Side-chain variants of a minibinder against a Cellulomonadaceae rhodanese-like domain-containing protein

Target sequence: MAVTTGTTWDIVLSNAPVSTTPRAAVSPRAAYQAALYGRAVLVDLRTARRRDRDGDLPPEVATVVVDRLELGVWLRESLASRVFLVDDDGARAGRLARGGDPRVTSVEGGFTGWLAAGLPAA

Starting binder sequence: DREALQREFERSVWRPNPKLGLVEFEVELPGGTVVFFVEPGGLTPIFEPPASEATEREVVAAFLEFLRRRAQ

Co-folded model of the target and the binder:
Amino acid sequence: MAVTTGTTWDIVLSNAPVSTTPRAAVSPRAAYQAALYGRAVLVDLRTARRRDRDGDLPPEVATVVVDRLELGVWLRESLASRVFLVDDDGARAGRLARGGDPRVTSVEGGFTGWLAAGLPAA
Amino acid sequence: DREALQREFERSVWRPNPKLGLVEFEVELPGGTVVFFVEPGGLTPIFEPPASEATEREVVAAFLEFLRRRAQ
């Protein structure tokens, strides 16, 4: 029987406070993993200009491009059980995520944070 | 109930991802599934389906206690 190692847990407990707020922004790494396994859809709120400039979210994760002004309509029609909002730097997405829909969280640092974490991009 | 949650956490499935530097910890509960992504400096819970904010806080607090017990 495999026993979970203490090393990973020691790192979590010793290095930083862990958020206890379930709807706080998610780290880019957690967002990537969740989307890769089909647990969430990444909603890219960036303009076409910014996506052309900075790159796209990778094709292996469930991603939808949604105009920021159309997010409310999209959420009402979406069957996704969990939605992670991606903007440029996390600020607008964070504010939008606090808009009351319990499915919705933002990706910490937005696409800038995604790249800083070394995650795939297209 | 915190102690019932501890028993559920003990039966959970975990999946390390060394490439991303995180561990996925999946727990089946009566109200649905919660997945915890444990990484340096952070814990990300995902409830499927979402639960009430109070319920989610309680489950997360219980999971942090579970981790503390195991770290000892």

The site on the rhodanese-like target comprised a helix bearing Trp9 and Val12, a loop from Pro17 to Ser27, a second helix bearing Ala30 and Gln33, and the nearby Arg39, Arg82 and Phe84. The 72-residue binder met it with four strands and its second helix. All structures and binding effects described here were predicted computationally, and none was measured in a laboratory. Each mutant was built on and compared with the current lead, initially the starting design.

Binder Val38, which rested on target Val12 from the third strand, was changed to Trp. The change was predicted to be neutral and was not kept. The mutant could not be placed reliably, so how the large indole would fit remained unclear.

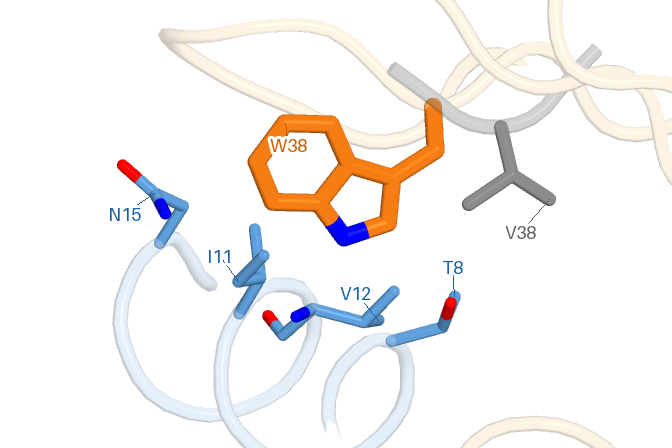
Binder Val38 (gray) to Trp (orange), with target Thr8, Ile11, Val12 and Asn15 in blue. These views use one predicted model apiece and draw its polar contacts as dashes; the text counts only contacts that most of the models share.

The next mutant combined binder Arg2 to Glu, Ile46 to Phe and Phe66 to Tyr. Only Ile46, in the fourth strand, had steadily touched the target, at Arg82 and Phe84. Predicted affinity held level, and the lead stood. Phe46 kept those partners and added target Val26, while binder Val23 reached target Trp9. Binder Glu48 lost its salt bridge to target Arg39, so gains and losses may have cancelled.

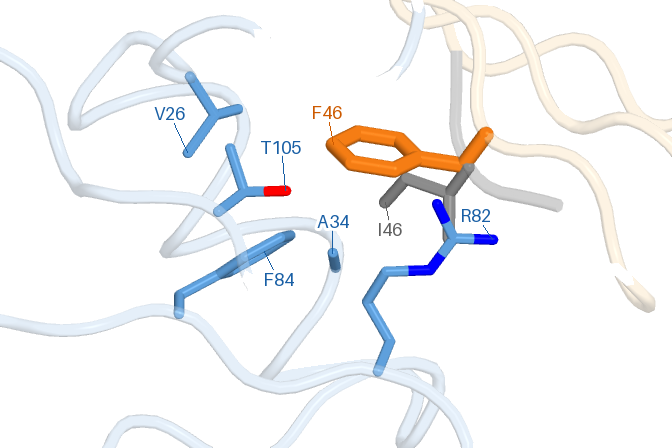
Binder Ile46 to Phe, with target Val26, Arg82 and Phe84.

Binder Phe37, whose ring lay across target Ala30, Gln33 and Ala34 from the third strand, was changed to Arg. This was predicted to be harmful and was discarded. No dependable pose emerged, but a charged group probably suited the small, nonpolar alanines poorly.

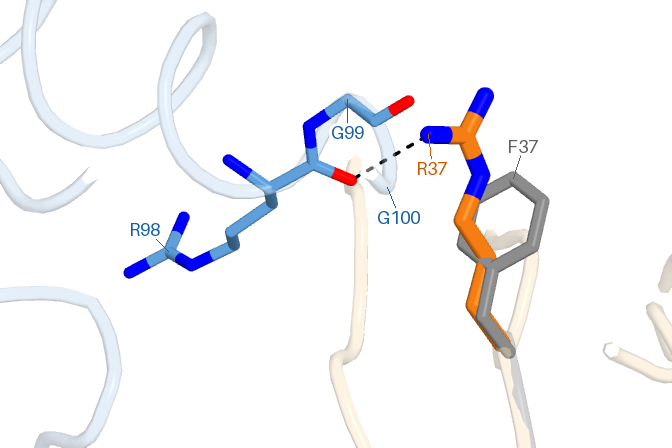
Binder Phe37 to Arg, with target Arg98, Gly99 and Gly100.

In the first strand, binder Trp14, which leaned on target Thr4, was changed to Val. Predicted affinity rose, and this mutant became the current lead. Val14 only grazed target Ala2, Thr4 and Thr8, but binder Leu43 gained backbone hydrogen bonds to target Ser19 and Thr21 and packing against Thr20. Removing the bulky ring may have let the fourth strand settle along the target loop.

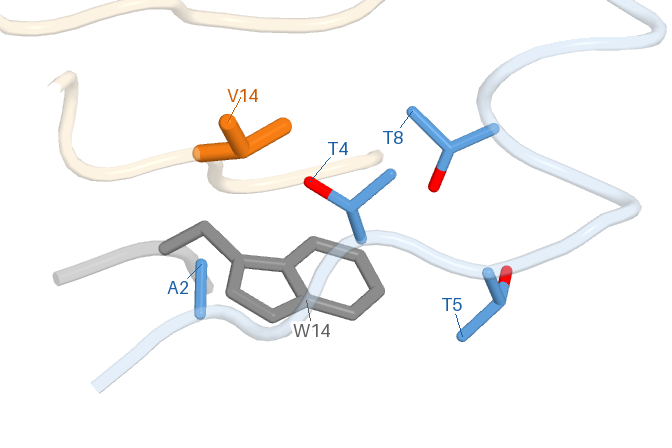
Binder Trp14 to Val, with target Ala2, Thr4 and Thr8.

Binder Val13 to Glu, Pro16 to Tyr and Gly42 to Leu were then made together. In the first strand, Val13 had brushed target Ala2 and Pro16 target Thr8; in the fourth, Gly42 had skimmed target Val18 and Ser19. A large predicted loss followed, and the set was dropped. With the binding mode uncertain, contacts could not identify a cause.

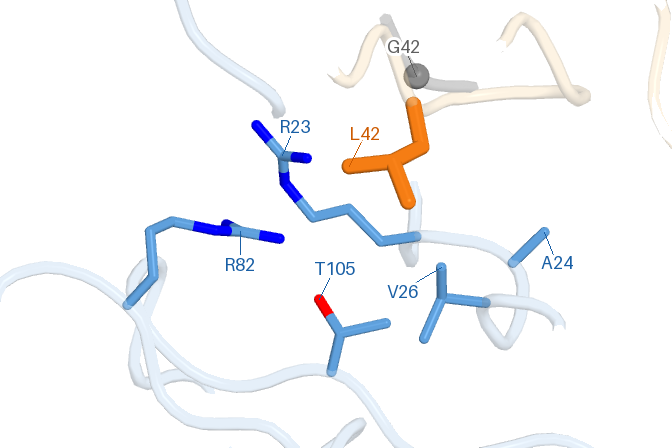
Binder Gly42 to Leu, with target Arg23, Val26 and Arg82.

Binder Gly42, lightly touching target Val18 and Ser19, was also changed to Leu alone. Predicted affinity fell sharply, leaving the lead unchanged. The complex was again poorly defined. In this background, the strand may have needed glycine's flexibility or small size.

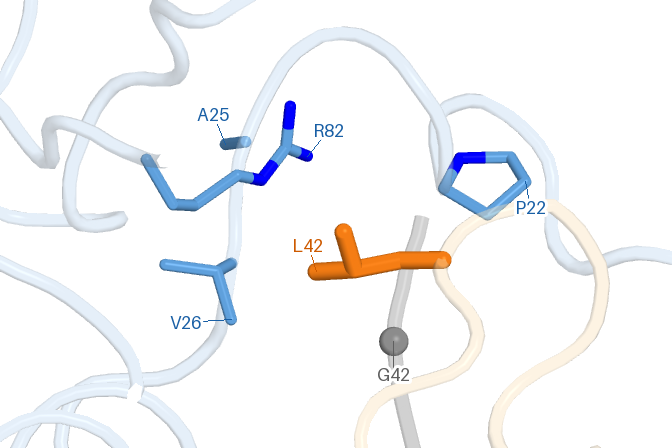
Binder Gly42 to Leu, with target Pro22, Ala25, Val26 and Arg82.

Another mutant joined binder Pro16 to Tyr and Gly42 to Leu with Phe25 to Ala, at a second-strand position that had pressed on target Trp9 and Val12. The result was a large predicted gain, and all three changes entered the lead. Tyr16 met target Ile11, Leu42 lay against target Thr20 and Thr21, and Ala25 made no lasting contact. Binder Gly41 and Thr44 gained hydrogen bonds to target Ser19 and Ser27, respectively. Since Leu42 had fared badly with Phe25 present, removing that ring may have let the sheet shift to accommodate leucine, although no mutant isolated Ala25.

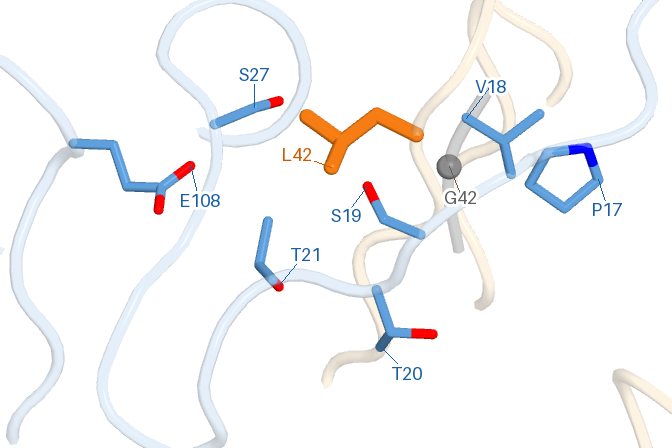
Binder Gly42 to Leu, with target Ser19, Thr20 and Thr21.

In the binder's helices, Arg11 to Leu, Glu53 to Asn and Phe63 to His were combined. Arg11 had no regular target partner, Glu53 touched target Arg23, and Phe63 sat against target Trp9. The combination was predicted to be strongly deleterious and was rejected. Its placement was unreliable; a more polar ring beside target Trp9 could have contributed, but the changes were not separated.

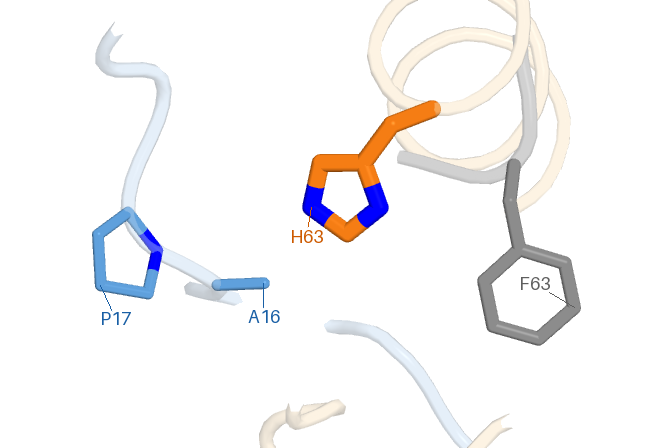
Binder Phe63 to His, with target Ala16 and Pro17.

Binder Ala51, a loop residue whose backbone hydrogen-bonded to target Arg23, was changed to Tyr. This was predicted to be harmless but was not adopted. The bond persisted, as expected of an interaction needing no particular side chain.

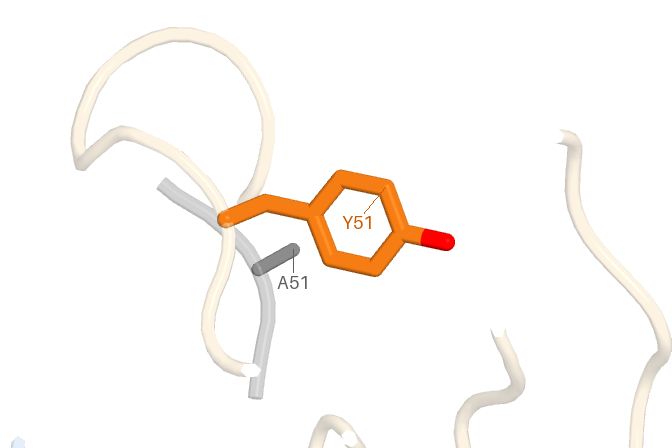
Binder Ala51 to Tyr, with no target residue near enough to draw.

Binder Leu42, nestled against target Thr20 and Thr21, was changed to Tyr. Predicted affinity fell steeply, so leucine stayed. Tyr42 made only glancing contact with target Ser19, Thr21 and Glu108, and binder Pro45 lost its packing against target Thr20. The longer, rigid ring apparently fitted this loop less well than a branched aliphatic chain.

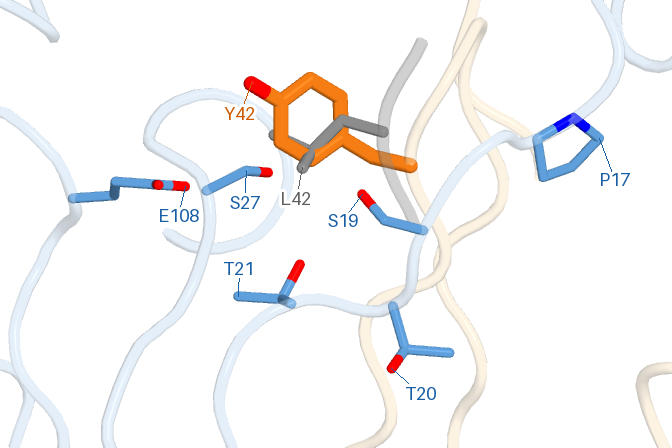
Binder Leu42 to Tyr, with target Ser19, Thr20, Thr21 and Glu108.

Binder Glu24 to Phe, Glu39 to Ala and Glu56 to Arg came next. Glu24 had a hydrogen bond to target Gln33 and a salt bridge to target Arg39, Glu39 a hydrogen bond to target Ser27 and contact with target Arg29, and Glu56 a salt bridge to target Arg23. The predicted loss was large, and none was retained. No trustworthy pose was obtained. Stripping acids from an arginine-rich interface while adding a positive charge plausibly spoiled the electrostatic match, though each change's share was unknown.

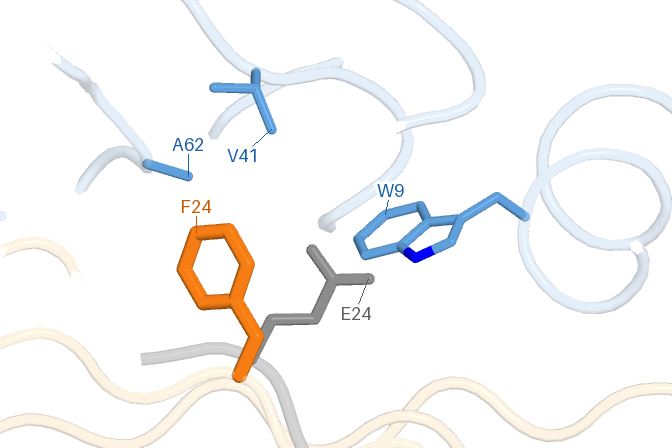
Binder Glu24 to Phe, with target Trp9, Val41 and Ala62.

Near the end of the second helix, binder Arg70, lying against target Trp9 and Leu13, was changed to Val. Predicted affinity was essentially unchanged, and the lead kept arginine. Valine touched the same residues, suggesting that this contact relied on nonpolar atoms more than charge.

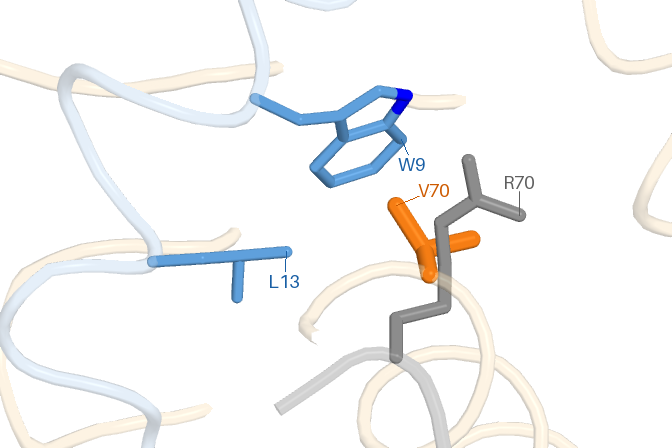
Binder Arg70 to Val, with target Trp9 and Leu13.

Binder Phe37, still covering target Ala30, Gln33 and Ala34, was changed to Arg in the newer background. Here it was predicted to be severely harmful and was again set aside. The pose was uncertain, but both results suggested that this patch preferred a hydrophobic partner.

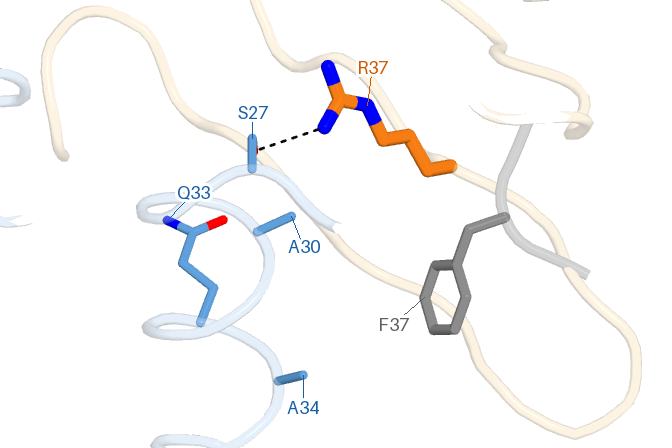
Binder Phe37 to Arg, with target Ser27, Ala30, Gln33 and Ala34.

Binder Pro45, which contacted target Thr20 from the fourth strand, was changed to Thr. The change was predicted to be beneficial and joined the current lead. Thr45 itself scarcely reached target Thr21, but binder Leu22 and Leu64 gained packing against target Arg29 and Thr20, respectively. Threonine favors strands and restores the backbone NH that proline lacks, so the benefit may have come from strand geometry.

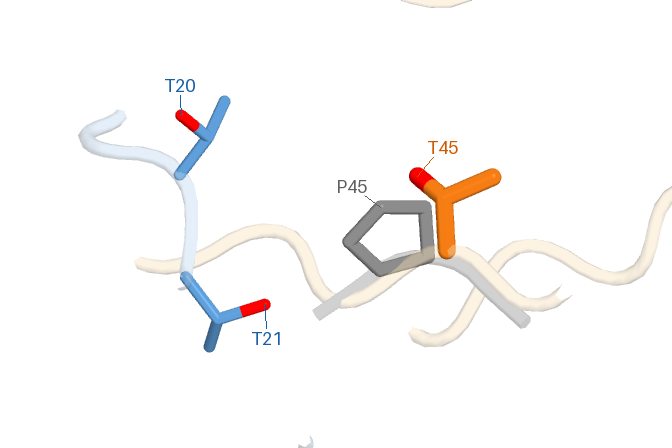
Binder Pro45 to Thr, with target Thr20 and Thr21.

Binder Gly41, a loop residue hydrogen-bonded backbone to backbone with target Ser19, was changed to Glu. This brought a large predicted loss, and glycine was retained. The new contacts could not be established; the turn may require backbone angles that glycine adopts most easily.

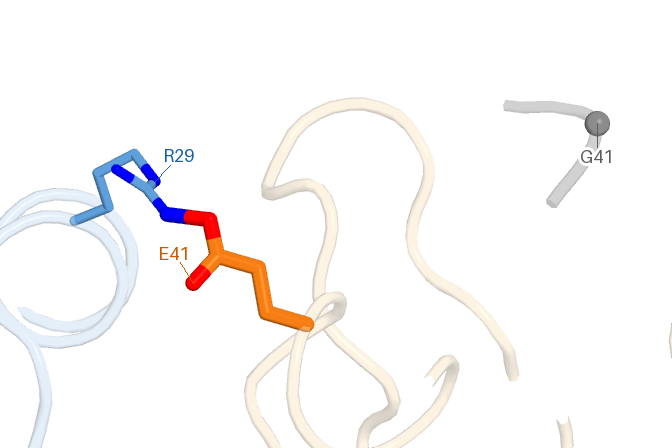
Binder Gly41 to Glu, with target Arg29.

In the third strand, binder Val35, which rested against target Arg39, was changed to Ser. Predicted affinity fell, and valine stayed. Ser35 hydrogen-bonded to that arginine, but binder Phe37 lost contact with target Ala34, as did binder Ile46 with target Arg82. The new bond probably did not repay the lost packing.

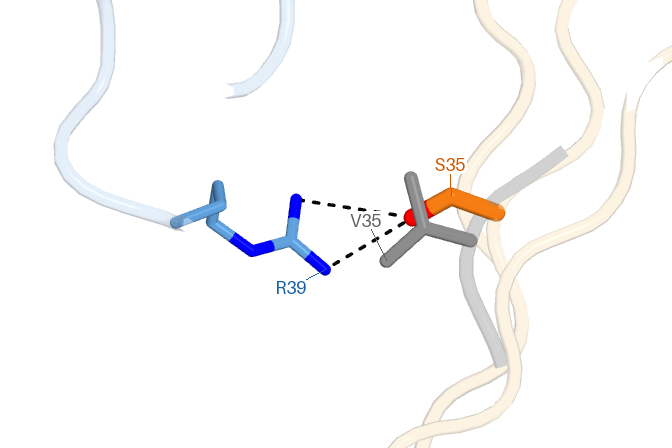
Binder Val35 to Ser, with target Arg39.

The best design overall carried Trp14 to Val, Pro16 to Tyr, Phe25 to Ala, Gly42 to Leu and Pro45 to Thr. It showed a large predicted gain over the start and a confidently modelled interface, in which binder Val14 and Ala25 both touched target Trp9.

Final binder sequence: DREALQREFERSVVRYNPKLGLVEAEVELPGGTVVFFVEPGLLTTIFEPPASEATEREVVAAFLEFLRRRAQ

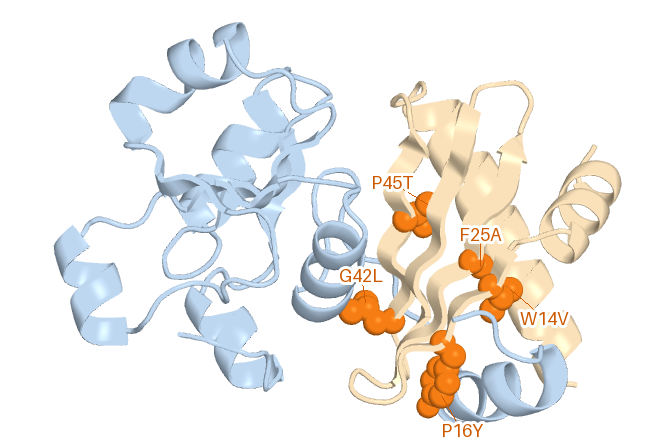
The final complex, with the target pale blue, the binder pale orange and side chains differing from the start as orange spheres.

Taken together, the predictions favored a binder that paired its backbone with target Ser19 and Thr21 through Gly41 and Leu43, supported by strand-forming Thr45. Leucine suited binder position 42, but only in designs that also carried Tyr16 and Ala25. Around target Trp9, the preferred design used aliphatic side chains at binder positions 14, 23, 25 and 67. Hydrophobic binder residues also covered target Ala30 and Ala34 from position 37, target Arg39 from position 35, and target Val26, Arg82 and Phe84 from position 46. Binder glutamates 24, 26 and 48 paired with target Arg39, glutamate 56 with target Arg23, and glutamate 39 with target Ser27.

Binder positions 51 and 70 tolerated the replacements tried. The predictions disfavored Arg at 37, Ser at 35, Glu at 41 and Tyr at 42, as well as Leu42 with Phe25 still present, the joint replacement of glutamates 24, 39 and 56, and the combined changes at 11, 53 and 63.